Reading a Nanobody Interface Through Its Substitutions

The target is a transcription factor zinc-finger domain-containing protein from Ralstonia syzygii subsp. celebesensis, possibly one domain of it: MDLGLDDQSIELACPKCAHKFNETIGRLKNNPDITCGGCGATIHISADELRKTLEEVERSLEELRRQLRNFSL

The starting binder is a nanobody: QVQLQESGGGLVQAGGSLRLSCAASGTTDSILTTGWYRQAPGKERELVASIVNFIILGYADSVKGRFTISRDNAKNTVYLQMNSLKPEDTAVYYCAVRLRTGSPSSRDYAYWGQGTQVTVSS

The predicted pose of the binder on its target:
């Protein structure tokens, strides 16, 4: 899937150490192994799982924008 | 069927920390989307934090910088770490989830927990 936003940065939370870090969508698409900058753990995600996740993010952000007054990214 | 269990609530003094957990059981499906909500007496329920898989969508302005949402894929569990707690954080906290096969077509989540009380004394 091409979202047309490959340079878009998103915030991730490491499931091992909860370290927060940013990745671009393009890098995630090209490298299914995500390395945590805090603990060095490698997080593997399949291309199908990534596509489903990004689709859900788009839908969720669209819904949040409609109802947001006091919620920020 | 699918059950959500919140845990980790309790009574703490202002400035303290709590970690809430939301675990899904009764399904082989995995959590895709989680929102943590809270409701104080006499107030409407508000979204506090949300995560899709490993991607943090955001936080309510009132908790940003103090609360962190995260997920453990292996345990089908989502967490809310609450630091620097204030009396105004006092509320019943609920988790709501959409599963990987569920439909995200509305603002309503498919499954809700029963809630866990967080009380912050001054």
């Amino acid at each position: 899937m091409d979202l047309g936003l490959d340079d878009q940065s998103i915030e991730l939370a490491c499931p091992k150490c909860a370290h927060k870090f940013n990745e671009t969508i393009g890098r995630l698409k090209n490298n299914p192994d995500i390395t945590c900058g805090g603990c060095g753990a490698t997080i593997h995600i399949s291309a199908d799982e990534l596509r489903k996740t990004l689709e859900e993010v788009e839908r969720s952000l669209e819904e949040l924008r409609r109802q947001l007054r006091n919620f920020s990214l | 069927q699918v059950q959500l269990q919140e845990s980790g609530g309790g009574l703490v003094q202002a400035g303290g920390s709590l970690r809430l957990s939301c675990a899904a059981s009764g399904t082989t499906d995995s959590i895709l989307t989680t929102g943590w909500y809270r409701q104080a007496p006499g107030k409407e329920r508000e979204l506090v934090a949300s995560i899709v898989n490993f991607i943090i969508l955001g936080y309510a302005d009132s908790v940003k910088g103090r609360f962190t949402i995260s997920r453990d894929n292996a345990k089908n569990t989502v967490y809310l770490q609450m630091n620097s707690l204030k009396p105004e954080d006092t509320a019943v906290y609920y988790c709501a989830v959409r599963l990987r096969t569920g439909s995200p077509s509305s603002r309503d989540y498919a499954y809700w927990g029963q809630g866990t009380q967080v009380t912050v004394s001054s």

The site spans the target's strand residues Ile10 to Cys14, a nonpolar patch around Ile43 and Ile45, a helix face from Glu49 to Leu64, and the tail ending at Leu73. Numbering is sequential along each chain and follows no antibody scheme. All structures and binding effects here are plausible predictions, with none measured. Each design makes substitutions in the incumbent, the best binder so far.

What does glutamate in place of Thr101 do, at a CDR3 position with no steady hold on the target? The design ranks about the same, and the starting binder remains the incumbent. Glutamate finds no lasting partner either, which probably explains the tie, although binder Thr68 leaves target Lys20.

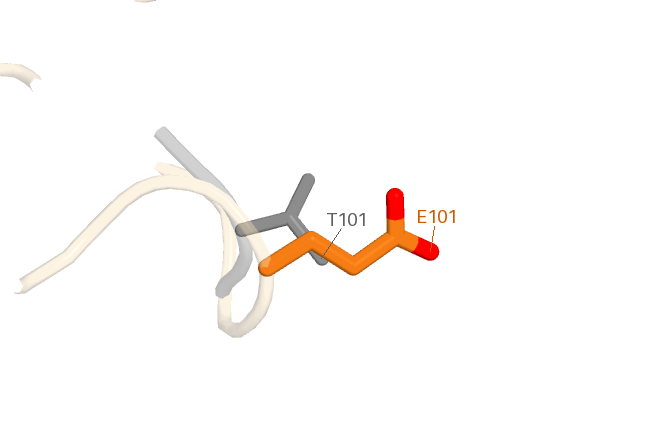
Glutamate in place of Thr101, with no target residue close enough to draw; close-ups show old side chains in gray, new ones in orange and target residues in blue. Throughout, dashed lines are the polar contacts of just the one model drawn; the text counts only contacts that most of the models share.

How about glutamine in place of Tyr59, with arginine in place of Pro104? The tyrosine forms a backbone hydrogen bond with target Ser72, while the proline grazes target Arg59. Predicted affinity is essentially unchanged, so neither is kept. Gln59 only brushes target Lys20, and Arg104 finds no steady contact. Backbone bonds to target Ser72 and Asn70 disappear, perhaps offset by binder Leu47 packing against target Leu64.

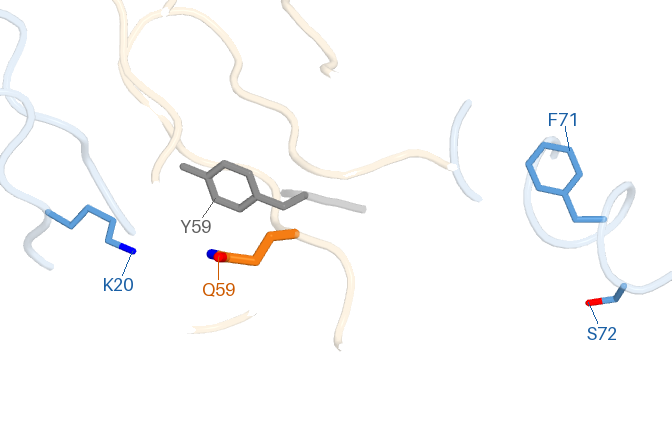
Glutamine in place of Tyr59, with target Lys20, Phe71 and Ser72.

What follows from glycine in place of Phe54? This CDR2 residue rests against target Leu12 and Ile45, and its backbone bonds to target Ala13. Predicted affinity is far lower, and no reliable binding pose emerges. Glycine probably leaves the nonpolar patch uncovered and makes the loop too flexible.

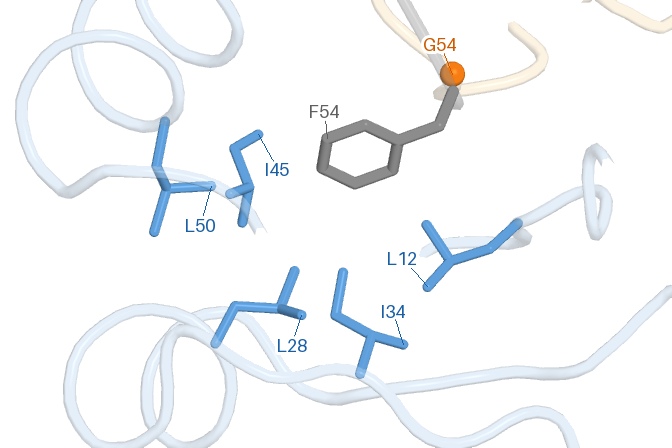
Glycine in place of Phe54, laid onto the earlier pose, with target Leu12, Ile45 and Leu50.

Now consider leucine in place of Asn53 and leucine in place of Arg107. The asparagine hydrogen-bonds to target Glu49 and Thr53, and the arginine lightly touches target Glu63 and Arg66. How does the pair fare? It ranks far worse, with no dependable placement on the target. Leucine cannot make asparagine's side-chain hydrogen bonds, a plausible cause, though either substitution could be responsible.

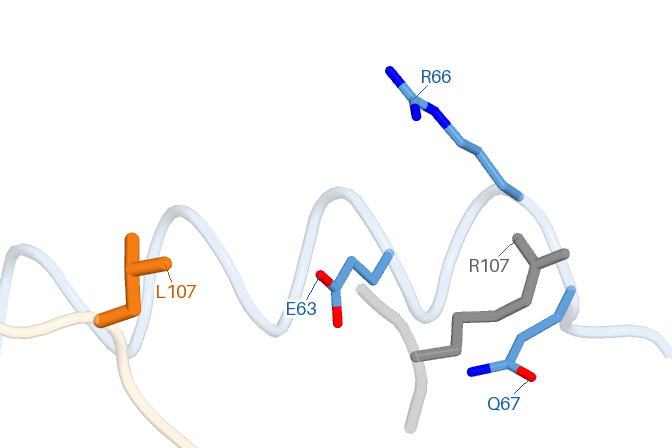
Leucine in place of Arg107, laid onto the earlier pose, with target Glu63, Arg66 and Gln67.

What happens with glycine in place of Leu32, which lies against target Glu56, plus glutamate in place of the unengaged Thr101? The design comes out ahead in the prediction and becomes the incumbent. Gly32 barely reaches Glu56, Glu101 grazes target Arg59, and the backbone of binder Leu99 gains a hydrogen bond to that arginine. Since Glu101 alone was neutral, the gain likely involves Gly32, alone or in combination. Removing a greasy side chain beside an acid may let the loops settle.

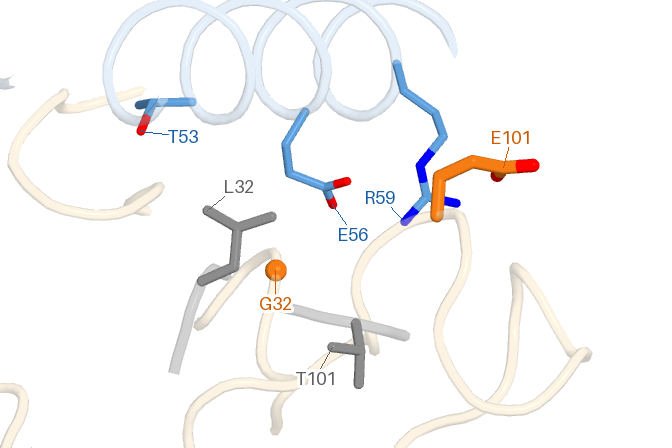
Glycine in place of Leu32 and glutamate in place of Thr101, with target Thr53, Glu56 and Arg59.

Both Gly32 and Val52 touch target Glu56, the glycine only faintly, and the valine also packs against target Val57. What of arginine in place of Gly32 and lysine in place of Val52? The pair is expected to hurt badly, and the complex cannot be modelled with confidence. Positive charges might seem to suit Glu56, but these long side chains probably crowd the helix, and lysine would bring charge to a nonpolar contact.

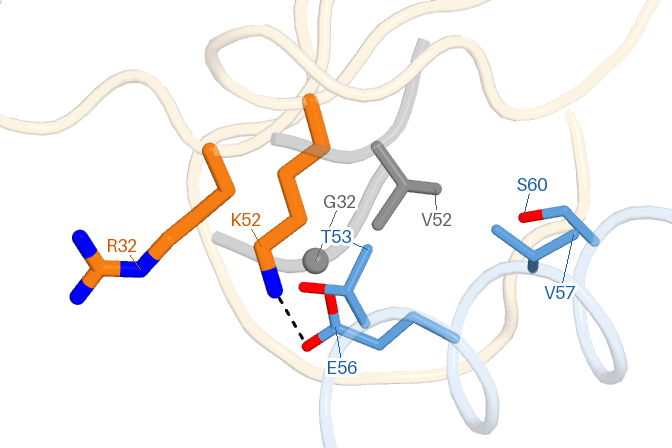
Lysine in place of Val52 and arginine in place of Gly32, with target Thr53, Glu56, Val57 and Ser60.

Where do tyrosine in place of Phe54 and leucine in place of Gly58 lead? The phenylalanine covers target Leu12 and Ile45, while the glycine skims target Phe71 to Leu73. The design ranks worse, and the pose shifts. Tyr54 barely meets target Ala13, Leu58 packs against target Ile10, and binder Leu47 leaves target Phe71. Either the added hydroxyl or the bulk at 58 may dislodge CDR2.

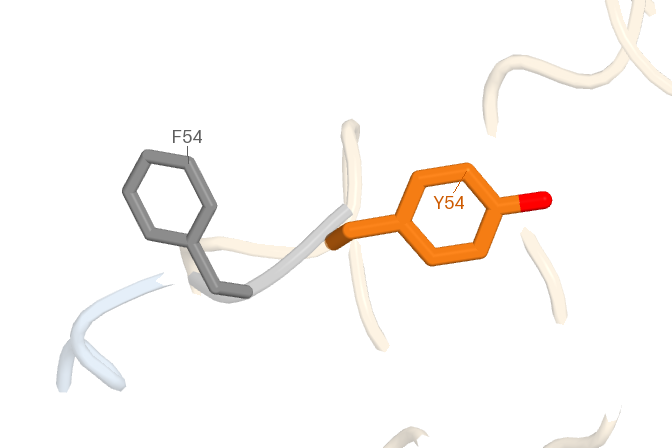
Tyrosine in place of Phe54, with the old binder laid onto the new pose and no target residue near enough to draw.

Binder Ile56 pairs its backbone with target Glu11 and packs against that residue, Ala13 and Lys20, while binder Arg107 just reaches target Glu63. What comes of tyrosine in place of Ile56 and asparagine in place of Arg107? Predicted affinity is much lower, and the pose is uncertain. Isoleucine branches near the backbone, which suits strand pairing, and a large ring may disrupt that fit. However, Arg107 has now been replaced in both of two unfavorable designs, so it may matter too.

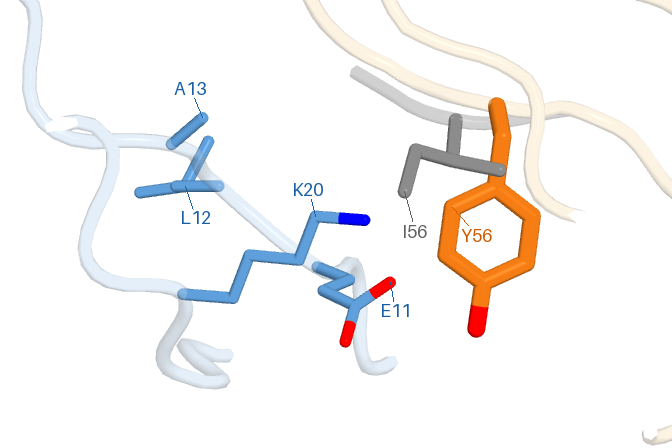
Tyrosine in place of Ile56, with target Glu11, Leu12, Ala13 and Lys20.

And tryptophan in place of Ile56, with glutamate in place of Gly58? The old residues pair with the target's strand and skim its tail, respectively. This design falls far behind in the prediction, without a trustworthy pose. Arg107 is intact here, which strengthens the suspicion against rings at 56, but a charged side chain at 58 could also be the cause.

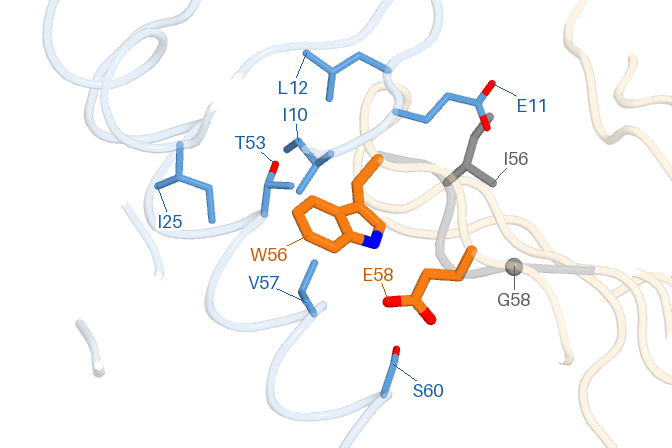
Tryptophan in place of Ile56 and glutamate in place of Gly58, with target Ile10, Glu11, Leu12 and Val57.

What is the effect of lysine in place of Gly58 and serine in place of Glu101, where the old residues lightly touch the target's tail and its Arg59, respectively? Predicted affinity is lower. Lys58 makes no steady contact, and Ser101 grazes target Glu56 and Arg59. Binder Leu47 loses target Phe71, as it did with Leu58, suggesting that a side chain at 58 displaces the tail. The serine's share is unresolved.

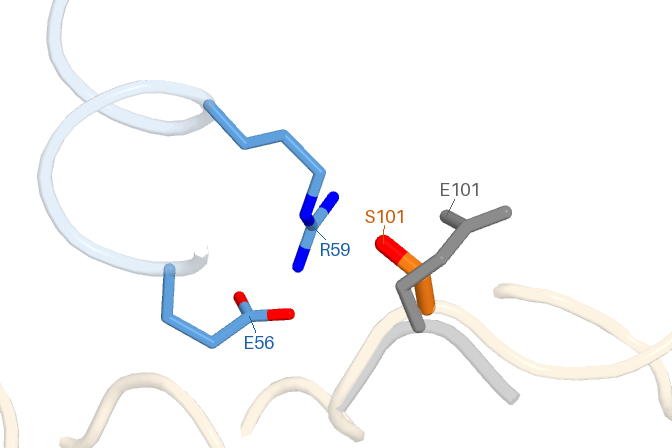
Serine in place of Glu101, with target Glu56 and Arg59.

Binder Thr33 hydrogen-bonds to target Glu56 and Ser60, and binder Ser50 barely meets target Phe71. How do histidine in place of Thr33 and isoleucine in place of Ser50 compare? The prediction puts them about level with the incumbent, which stays. His33 keeps only the bond to Ser60, while Ile50 packs against target Leu64 and Phe71. A polar loss and a nonpolar gain may cancel.

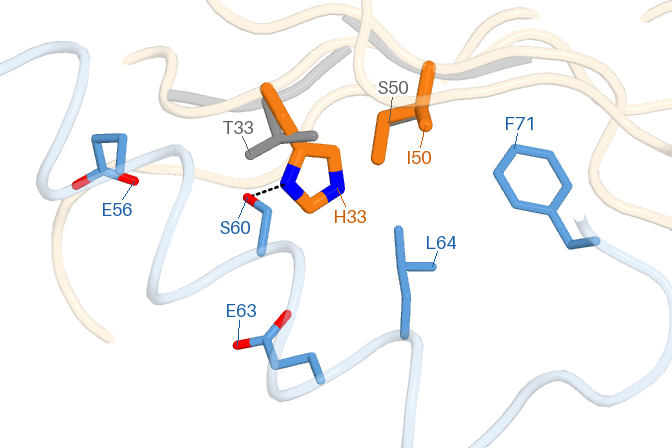
Histidine in place of Thr33 and isoleucine in place of Ser50, with target Glu56, Ser60, Leu64 and Phe71.

What about asparagine in place of Ser30, which has no steady partner, and valine in place of Phe54, which sits on target Leu12 and Ile45? The design ranks better, and both substitutions carry forward. Asn30 remains unengaged, while Val54 packs against target Leu12 and Ile43. Binder Arg19 gains hydrogen bonds to the backbone of target Pro15 and Lys16, although binder Asn53 loses its bond to target Glu49. A compact nonpolar group may cover the patch while letting the framework approach, but valine's effect is not isolated.

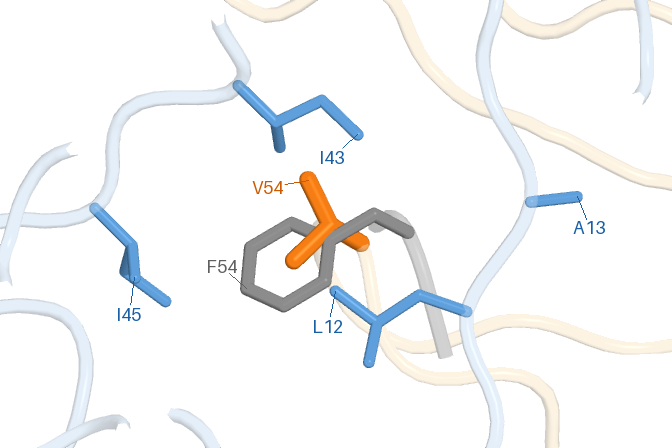
Valine in place of Phe54, with target Leu12, Ala13, Ile43 and Ile45.

Gly32 still grazes target Glu56, and Gly58 the target's tail. What results from tyrosine in place of Gly32 and phenylalanine in place of Gly58? Predicted affinity is far lower, and the binder docks differently. Tyr32 lands on target Ala13, and Phe58 on target Pro15, Lys16 and Ala41. The rings apparently find partners only by abandoning the original arrangement, which may lack room for one or both.

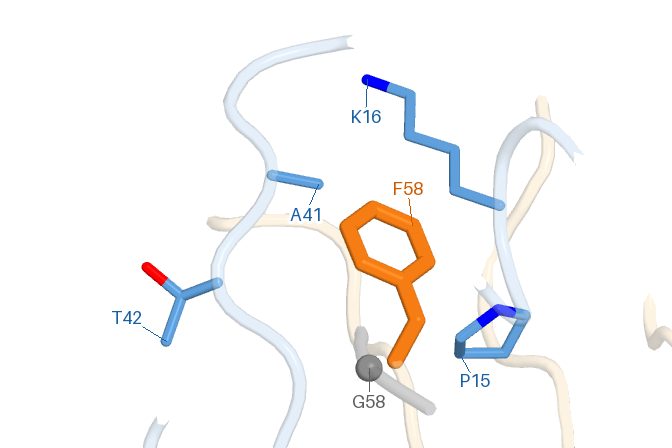
Phenylalanine in place of Gly58, with the old binder laid onto the new pose, near target Pro15, Lys16 and Ala41.

How does the binder take phenylalanine in place of Val54 and threonine in place of Ile56? The valine touches target Leu12 and Ile43, and the isoleucine lies along target Glu11 to Ala13. The design ranks far worse. Phe54 packs against target Leu12, Ile45 and Thr53, but the bonds from binder Arg19 vanish. Thr56 keeps the backbone pairing yet packs only against Glu11. Earlier incumbents tolerated Phe54, so threonine's polarity is a likely contributor.

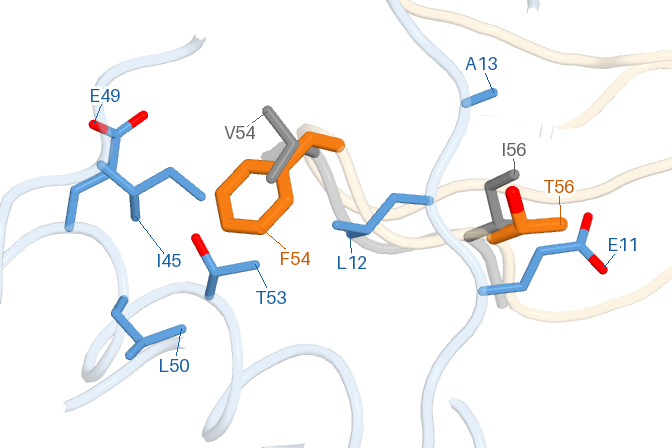
Phenylalanine in place of Val54 and threonine in place of Ile56, with target Glu11, Leu12, Ile45 and Thr53.

What does valine in place of Ile56 do by itself, at that same contact with target Glu11 to Ala13? It is expected to help, and this design becomes the incumbent. Val56 retains the backbone bond and packs against target Glu11 and Leu12. Binder Tyr59 gains target Lys20, while binder Val54 loses Leu12. Valine has threonine's shape without its hydroxyl, so a small, branched, nonpolar side chain seems to suit this strand.

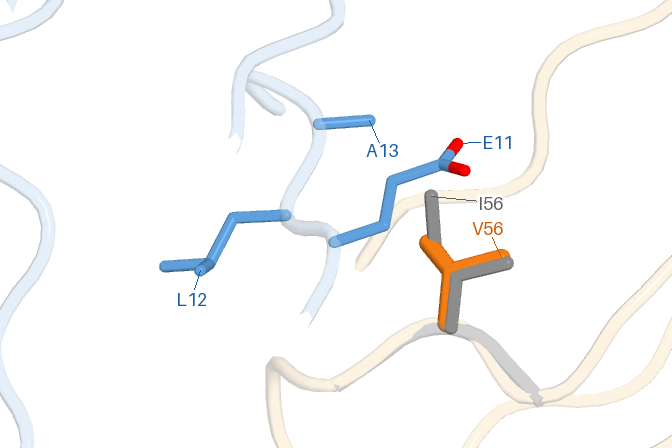
Valine in place of Ile56, with target Glu11, Leu12 and Ala13.

Binder Val52 and Ile55 both press on target Thr53 and Val57, and they also reach target Glu56 and Ile10, respectively. What happens with tyrosine in place of Val52 and glutamine in place of Ile55? The pair comes out far behind in the prediction, and no convincing pose is found. Extra bulk at 52, polarity at 55, or both probably spoil the close fit against the helix.

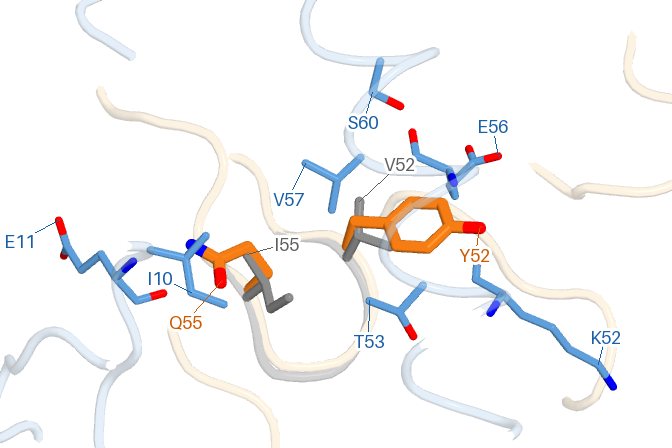
Glutamine in place of Ile55 and tyrosine in place of Val52, laid onto the earlier pose, with target Ile10, Thr53 and Val57.

Binder Arg100 forms a salt bridge with target Glu49 and leans on target Lys52, while the backbone of binder Ser106 bonds to target Arg59. What do proline in place of Arg100 and threonine in place of Ser106 bring? Predicted affinity hardly moves, and neither is kept. Pro100 only brushes target Glu56 and Arg59, Thr106 has no steady contact, and binder Thr33 gains packing on target Ser60. The lost polar contacts may be worth little because water competes for them.

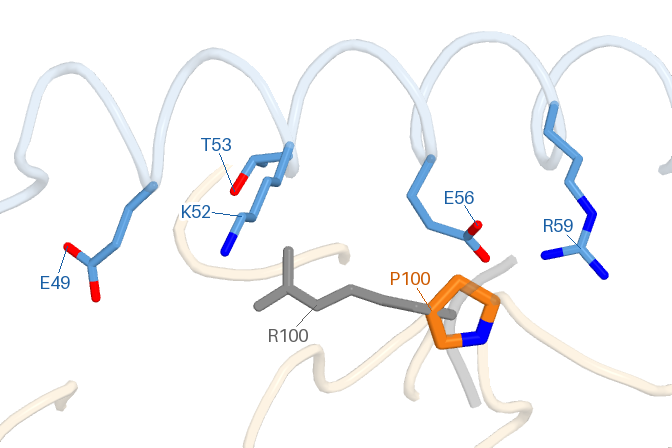
Proline in place of Arg100, with target Glu49, Lys52, Glu56 and Arg59.

The best design overall carries Asn30, Gly32, Val54, Val56 and Glu101, and it ranks far better than the start, with a confidently predicted interface: QVQLQESGGGLVQAGGSLRLSCAASGTTDNIGTTGWYRQAPGKERELVASIVNVIVLGYADSVKGRFTISRDNAKNTVYLQMNSLKPEDTAVYYCAVRLREGSPSSRDYAYWGQGTQVTVSS

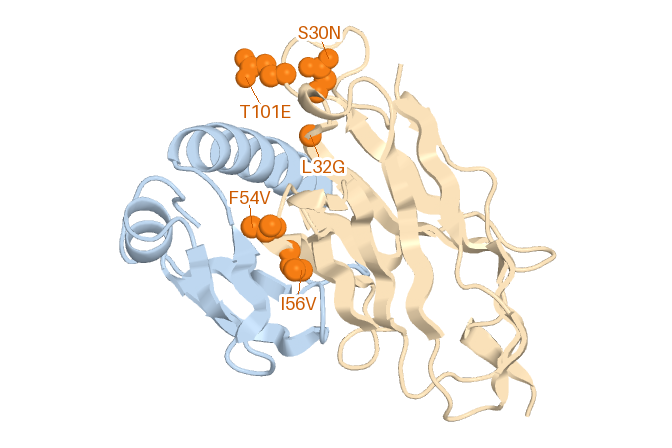
The whole final complex, with the target pale blue, the binder pale orange and side chains that differ from the start as orange spheres.

What does this target want from a binder? The predictions favor a compact, largely nonpolar CDR2. Binder Val52, Ile55 and Leu57 cover the helix around target Val57, Val54 meets target Ile43 and Ile45, and Val56 pairs with the strand at target Glu11. Valine's advantage is clearest at 56, where it is tested alone. Around this core, binder Asn53 hydrogen-bonds to target Thr53, binder Thr33 and Arg98 engage target Glu56 and Ser60, and the framework rests against target Pro15, Ala18, Lys20 and Phe71.

The predictions also favor glycine at binder positions 32 and 58, but disfavor it at 54. Long or aromatic side chains at 32, 52, 56 and 58, polar ones at 55 and 56, and leucine at 53 are best avoided, though that evidence comes from paired substitutions. CDR3 positions 100, 101, 104 and 106 appear more forgiving, while the role of Arg107 remains unsettled.